Biochemist: The target is a bacterial GAF domain-containing protein: MSAPIHRLSVDELVPMVRSVLQTETDMIANMANIAALLFETLPQINWAGFYLWKEADRQLVLGPFQGRLACTRIPLGRGVCGTVAQNRETLVVPDVHAFPGHIACDAASESEIVLPVVARGALVGVLDIDSPVKDRFSDADRTRLKEVVSLLVATLEG

The starting minibinder is: QKLTEEEVRERAEEIVRKAVKVIAENGINFKTYMYNSFLDQGLPLSFYKKHKEEFKKFFEEVAAQ

This is the structural model for those sequences.
């Protein structure tokens, strides 16, 4: 298998997300496209996707994603995703194997970043991205991904 | 504006002093705590990585108190 002649650069991520989101208001469709754009633009990742918060069950349920099969449900406070859902703060995890209570849905994952998706003061879910390389996610990545989540949140609050 | 290396160290040491409580409350490990604390305060991660054993030793001293 060969790489495409044109590979989207990470600098194109935010403009492309903005463009896609201005013509579509459906949350699931937008999450699916965001996951695809993340997977196409971010080097050295093995998973990108969303978990959706289900208040009645107090857990996250697998939403749109790119990558290998994942855990379908993550309880509040469990793993990186569950911790972010509980605390509503972005976490950059340089080594998932050192993270207390890590849920190993894919054995290839070595580092992770998870961002909360909060709209109108309510948890909607989390954006989760895994890498097979430790220390994959920089401050520039975190800043860029916070902007992606902000664009998604704007469509939910509109 | 720009922090000197000494000012970065002072901020980093204060981050370490708070680590025991924050780690316990948030269910994270020391490395993850330091990474996110540095990012939140705009401190260079390269400084943490260069001095990580020093900060780990300091954390152990603080935790023993």
């Amino acid at each position: 298998m060969s790489a495409p002649i044109h590979r989207l650069s990470v600098d194109e991520l935010v403009p492309m997300v903005r463009s896609v989101l201005q013509t579509e208001t459906d949350m699931i469709a937008n999450m699916a496209n965001i996951a695809a754009l993340l997977f196409e633009t971010l080097p050295q990742i093995n998973w990108a996707g969303f978990y959706l918060w289900k208040e009645a069950d107090r857990q996250l349920v697998l939403g749109p994603f790119q990558g290998r099969l994942a855990c379908t449900r993550i309880p509040l406070g469990r793993g990186v995703c569950g911790t972010v859902a509980q605390n509503r703060e972005t976490l950059v995890v340089p080594d998932v194997h050192a993270f207390p209570g890590h849920i190993a849905c894919d054995a290839a994952s070595e580092s992770e970043i998870v961002l909360p998706v909060v709209a109108r003061g309510a948890l909607v879910g989390v954006l989760d991205i895994d890498s097979p390389v430790k220390d994959r996610f920089s401050d520039a990545d975190r800043t860029r991904l916070k902007e992606v989540v902000s664009l998604l949140v704007a469509t939910l609050e509109g | 504006q720009k922090l000197t290396e000494e000012e970065v160290r002072e901020r980093a040491e204060e981050i370490v002093r708070k680590a025991v409580k924050v780690i316990a409350e948030n269910g994270i490990n020391f490395k993850t705590y330091m990474y996110n604390s540095f990012l939140d305060q705009g401190l260079p991660l390269s400084f943490y990585k260069k001095h990580k054993e020093e900060f780990k030793k300091f954390f152990e001293e603080v935790a023993a108190q």

Structural biologist: All the structures and binding changes here are computed, not measured.

Biochemist: The binder's N36, in helix 2, packs against the target's L91 and V92 and hydrogen-bonds to the V92 backbone. Is N36→H harmful or helpful?

Structural biologist: Very harmful, the prediction says. The mutant has no reliable placement on the target. The bulkier ring probably cannot meet that strand's backbone as the small amide does.

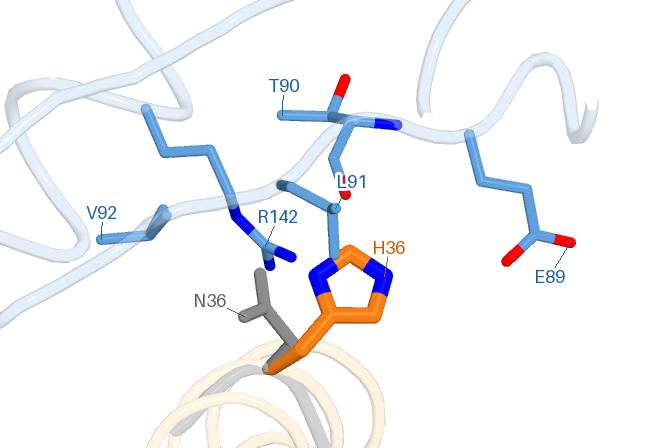
N36→H overlaid on the baseline pose near target L91 and V92, with the old side chain gray, the new one orange and target residues blue. Only one of the repeated predictions is pictured each time, with dashes for its possible hydrogen bonds; only those that persist from model to model count as bonds in the text.

Biochemist: The binder's K2, in the opening loop, has no lasting target contact. Is the K2→P mutant predicted to bind weaker than the baseline, or stronger?

Structural biologist: Much weaker, by prediction. No dependable complex emerges, which the contacts don't explain.

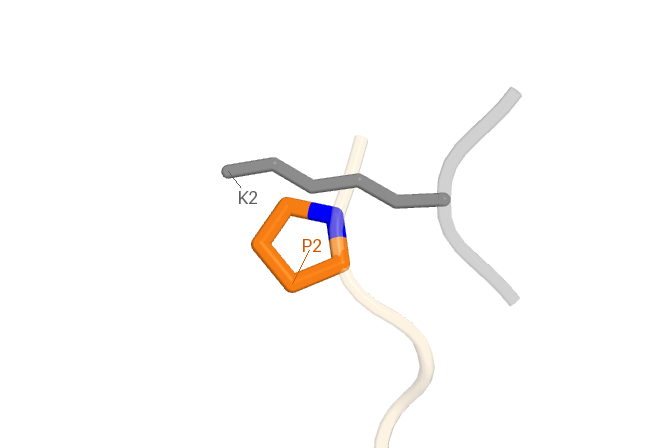
K2→P, with no target residue near enough to draw.

Biochemist: Would N36→L, replacing the amide that bonds to the target's V92, strengthen the modelled grip?

Structural biologist: No, the predicted grip weakens sharply, and the binding position becomes uncertain. Leucine is similar in size but its side chain cannot hydrogen-bond, so packing alone seems insufficient here.

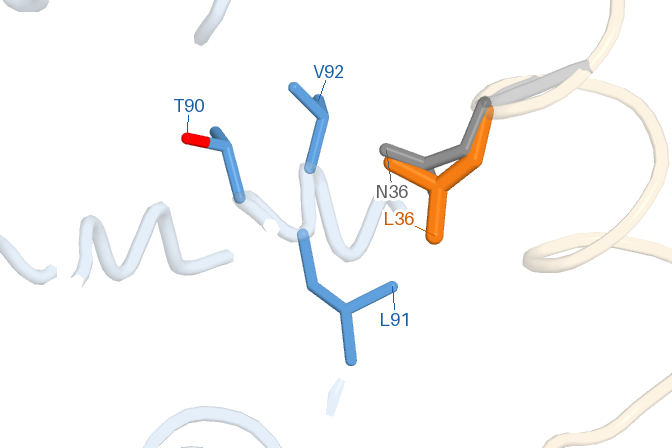
N36→L overlaid on the baseline pose beside target T90, L91 and V92.

Biochemist: Further along helix 2, the binder's L39 rests on the target's V92, D139 and R142, with a backbone hydrogen bond to R142. Does N36→H + L39→M weaken the computed interaction?

Structural biologist: Yes, greatly, in a prediction that yields no trustworthy arrangement. N36→H does that by itself, so this says little about methionine.

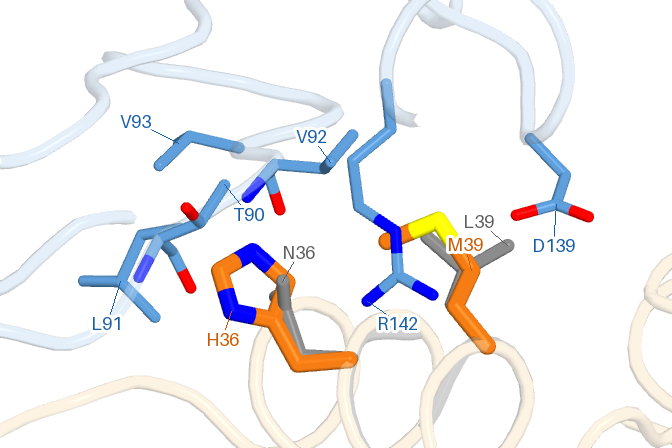
N36→H + L39→M overlaid on the baseline pose near target L91, V92, D139 and R142.

Biochemist: The binder's loop residue G27 only grazes the target's F99 and P100. If I drop G27→K from the panel, would I miss a better predicted binder?

Structural biologist: Yes, keep it; it is predicted to bind better and becomes the baseline. Lysine grazes the same residues, so contacts don't account for the gain. Replacing a flexible glycine may steady the loop.

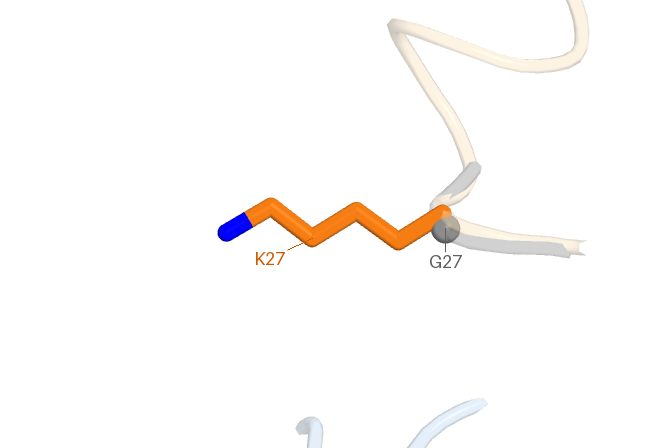
G27→K, with no target residue close enough to show.

Biochemist: The binder's Y35, in helix 2, lies against the target's P94 and D135 and hydrogen-bonds to D135. Is Y35→F harmful or helpful?

Structural biologist: Harmful, according to the prediction. The ring still meets P94, but the bond to D135 goes with the hydroxyl, which probably helps anchor the helix. Elsewhere, the binder's K31 replaces its K49 in a salt bridge with D135, and its N26 loses a hydrogen bond to the target's N87.

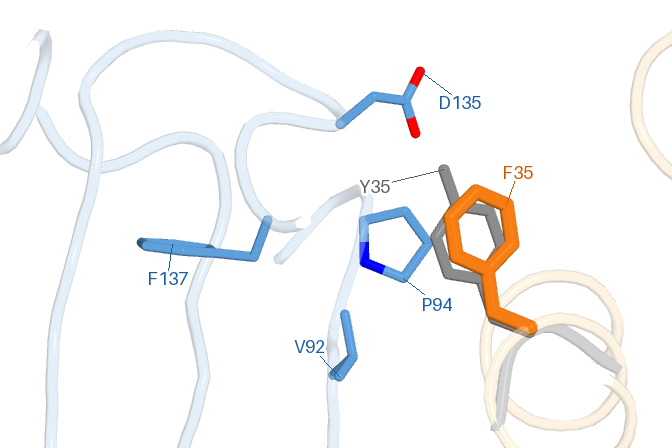
Y35→F among target V92, P94, D135 and F137.

Biochemist: The binder's I28, in the loop before helix 2, leans on the target's F99. Is the I28→P mutant expected to bind weaker or stronger?

Structural biologist: Far weaker, as modelled, with no convincing docked structure. Proline may both cover the aromatic ring less well and force the loop out of shape.

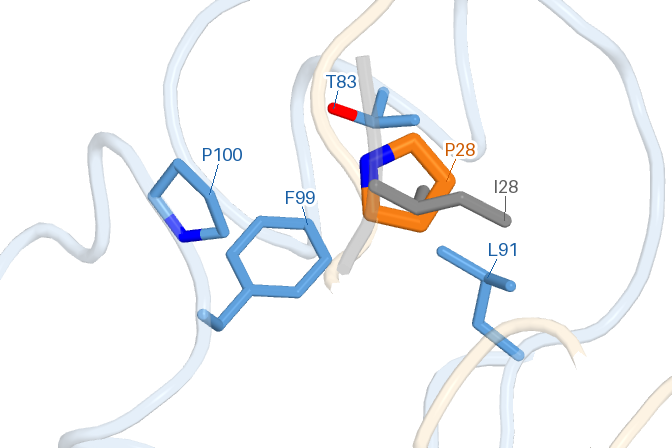
I28→P near target L91, F99 and P100.

Biochemist: In that loop, the binder's N26 hydrogen-bonds to the target's N87, while N36 still holds the target's strand. Would N26→R + N36→G strengthen the predicted grip?

Structural biologist: No, the modelled grip weakens, and the binder sits differently. R26 forms a salt bridge with the target's D95 and packs on A98, but approaches the like-charged K134. G36 merely brushes the target's F99 and P100. Losing the N36 anchor could explain the shift, though the edits can't be separated.

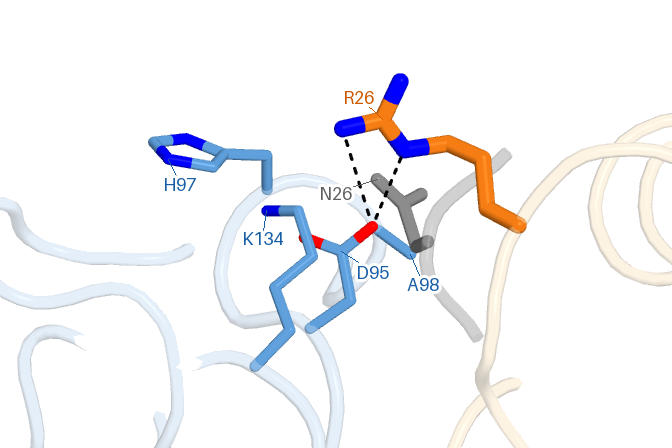
N26→R near target D95, H97, A98 and K134, with the old binder overlaid on the new pose.

Biochemist: The binder's K31, in helix 2, packs against the target's P94. Is K31→W expected to weaken the interaction?

Structural biologist: Yes, the computed interaction is much weaker, with no secure placement. Tryptophan may be too bulky there, and it cannot pair with the target's nearby D135 as lysine sometimes does.

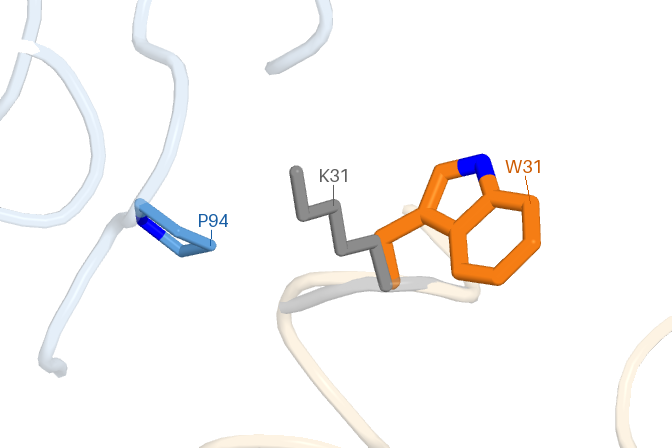
K31→W overlaid on the baseline pose beside target P94.

Biochemist: I'm tempted to drop L39→K, at the leucine resting on the target's V92, D139 and R142. Would I miss a better predicted binder?

Structural biologist: No, drop it; predicted binding falls steeply and the complex is uncertain. Although D139 is acidic, lysine would bring a positive charge beside R142 and the nonpolar V92, probably a poor trade.

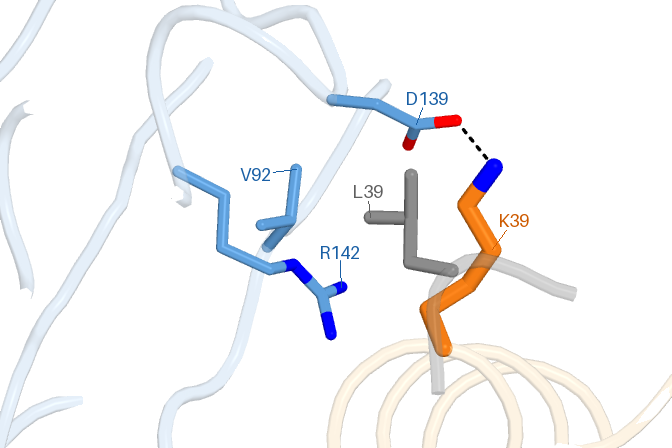
L39→K beside target V92, D139 and R142.

Biochemist: Starting from that same leucine and its contacts, is L39→M alone harmful or helpful?

Structural biologist: Helpful, by prediction, and it joins G27→K in the baseline. Methionine keeps those contacts, reaches the target's S138 and makes a backbone hydrogen bond to R142. Its flexible, uncharged chain plausibly fits this surface better. The binder's T32 also gains the target's L91, and K31 takes over the D135 salt bridge from K49. The earlier pairing with N36→H apparently masked this benefit.

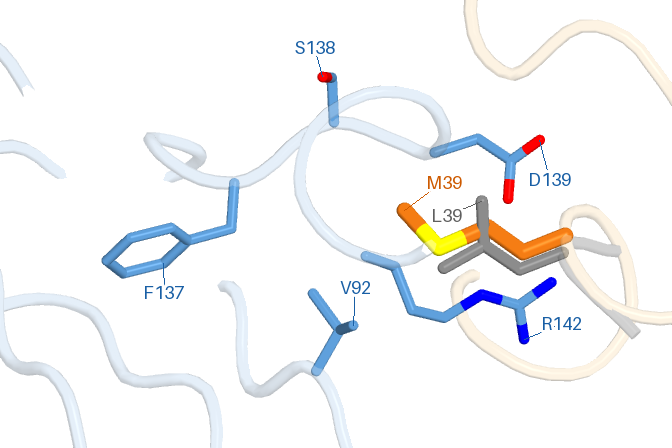
L39→M among target V92, S138, D139 and R142.

Biochemist: The binder's Y35 still packs on the target's P94 and bonds to D135. Is the Y35→D mutant predicted to bind weaker or stronger?

Structural biologist: Much weaker, the prediction suggests; the binder finds no clear position. Aspartate gives up the ring and would face another negative charge, so lost packing and repulsion may both contribute.

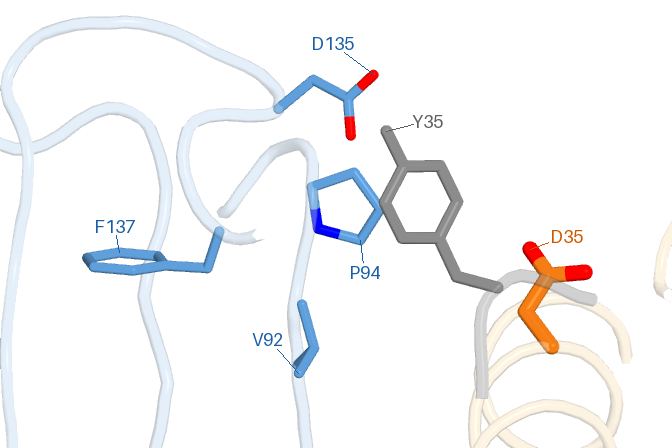
Y35→D near target V92, P94, D135 and F137.

Biochemist: The binder's M39 covers the target's V92, S138, D139 and R142, and its neighbor D40 forms a salt bridge with R142. Would M39→G + D40→L strengthen the computed grip?

Structural biologist: No, the expected grip is far weaker, without a credible complex. The edits remove a packing side chain and a charge partner, and glycine may loosen the helix. Their shares of the loss are unknown.

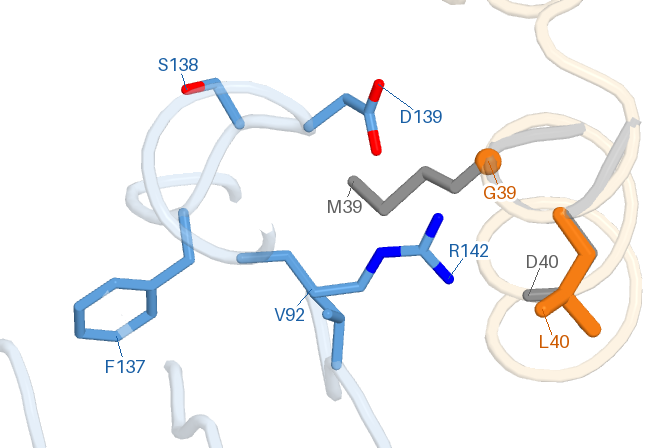
M39→G + D40→L overlaid on the baseline pose near target V92, D139 and R142.

Biochemist: Does Y35→L, replacing the tyrosine that meets the target's P94 and D135, weaken the modelled interaction?

Structural biologist: Yes, the predicted interaction weakens. Leucine packs on the target's V92 and P94 but offers D135 no hydrogen bond. As with phenylalanine, nonpolar bulk seems to do only part of the job.

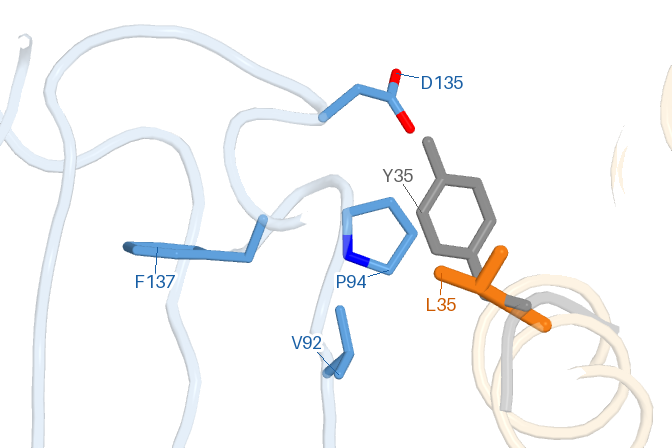
Y35→L among target V92, P94, D135 and F137.

Biochemist: The binder's R11 and I23, in helix 1, make no stable target contact. Would dropping R11→K + I23→V mean missing a better predicted binder?

Structural biologist: Yes, keep it; modelled binding improves, and both edits enter the baseline. Neither new residue engages the target. However, the binder's N26 now packs on the target's P100, and T32 trades L91 for P94. A small adjustment of the fold may be responsible, but neither edit can be credited individually.

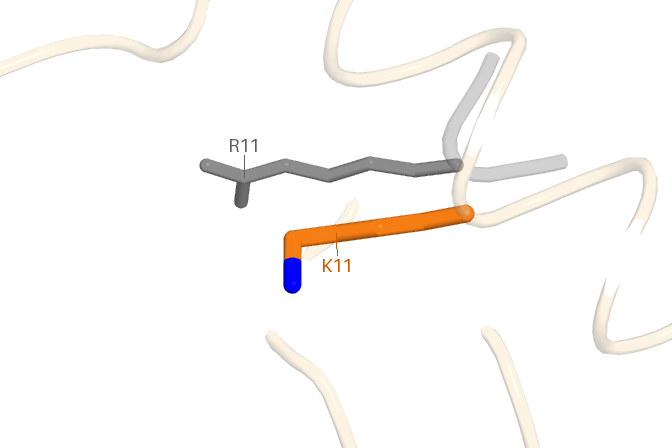
R11→K, with no target residue in drawing range.

Biochemist: The binder's V8, also in helix 1, has no regular target partner. Is V8→I harmful or helpful?

Structural biologist: Neither, as far as the prediction goes, so the baseline stands. Isoleucine stays off the interface too, and its extra carbon seems tolerated.

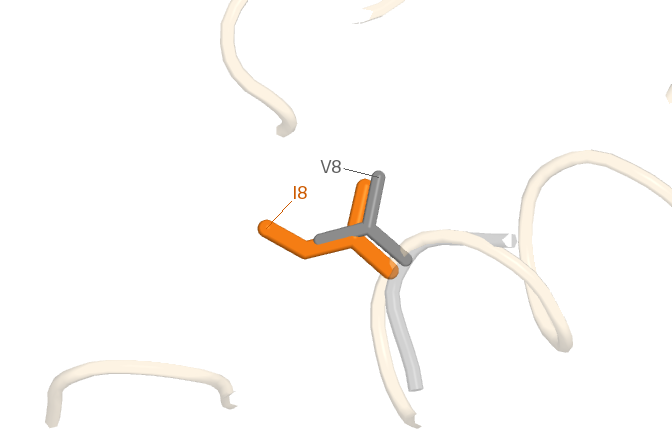
V8→I, with no target residue near enough to draw.

Biochemist: The binder's S46, in helix 3, also lacks a persistent target contact. Is the S46→D mutant expected to bind weaker or stronger?

Structural biologist: Probably neither; predicted binding is roughly equal, and the edit isn't kept. The new charge finds no target partner, which may be why it matters so little.

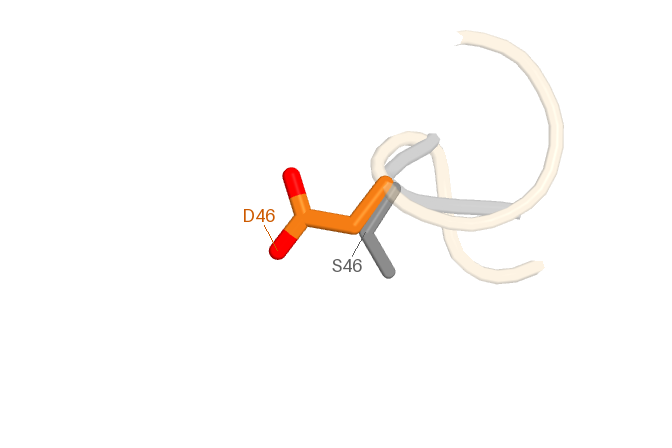
S46→D, with no target residue close enough to show.

Biochemist: Neither the binder's V22 in helix 1 nor its A63 in helix 3 consistently touches the target. Would V22→A + A63→L strengthen the predicted grip?

Structural biologist: No, computed binding stays about level, and so the baseline is unchanged. Both remain off the interface. The binder's Y35 gains packing on the target's D135, and K49 replaces K31 as that aspartate's salt-bridge partner, apparently an even exchange.

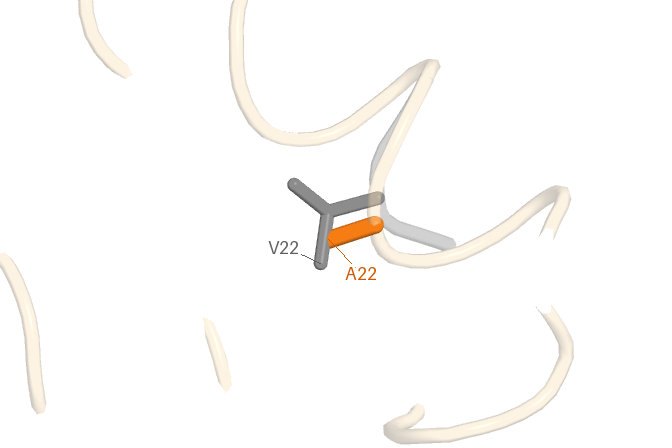
V22→A, with no target residue in drawing range.

Biochemist: Does Y35→R, giving up tyrosine's contacts with the target's P94 and D135, weaken the computed interaction?

Structural biologist: Yes, severely, in the prediction, and no reliable complex forms. Arginine could in principle pair with D135, but its flexible, charged chain probably cannot stand in for a ring against P94.

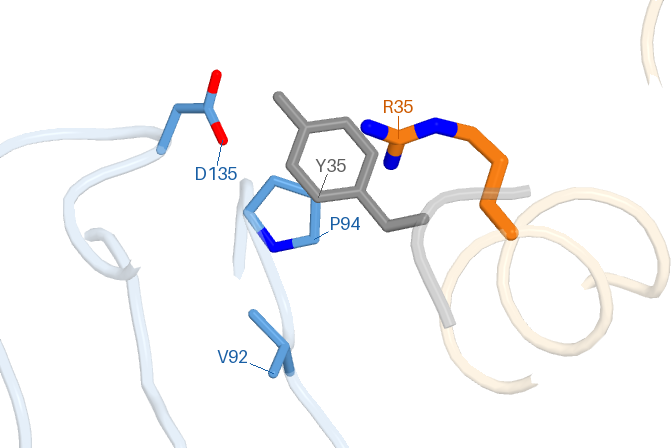
Y35→R near target V92, P94 and D135.

Biochemist: Which design is best overall?

Structural biologist: The one carrying R11→K + I23→V + G27→K + L39→M. It is predicted to bind far better than the start, with a confidently modelled interface: QKLTEEEVREKAEEIVRKAVKVVAENKINFKTYMYNSFMDQGLPLSFYKKHKEEFKKFFEEVAAQ

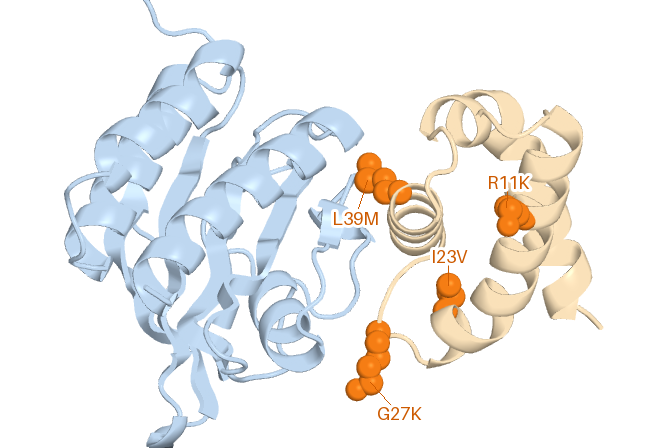
The final complex, with the target pale blue, the binder pale orange and side chains that differ from the start as orange spheres.

Biochemist: What does this target want from a binder?

Structural biologist: The predictions favor a helix laid against the target's L91 to P94 stretch. On the binder, they favor a small amide at 36 to bond with the V92 backbone, and tyrosine at 35 to cover P94 and hydrogen-bond to D135. Position 39 prefers a flexible nonpolar chain, methionine over leucine, against V92, D139 and R142.

Around that core, the binder's K31 pairs with the target's D135, and D40 with R142, although D40 is never edited alone. The binder's I28 and T32 pack on the target's F99, while N26 and N29 meet P100 and A98. Lysine is favored over glycine at binder position 27, as is the K11 and V23 pair, probably for indirect reasons.

The predictions argue against replacing the binder's N36 or Y35, especially with a charge at 35, and against lysine at 39, tryptophan at 31 and proline at 2 or 28.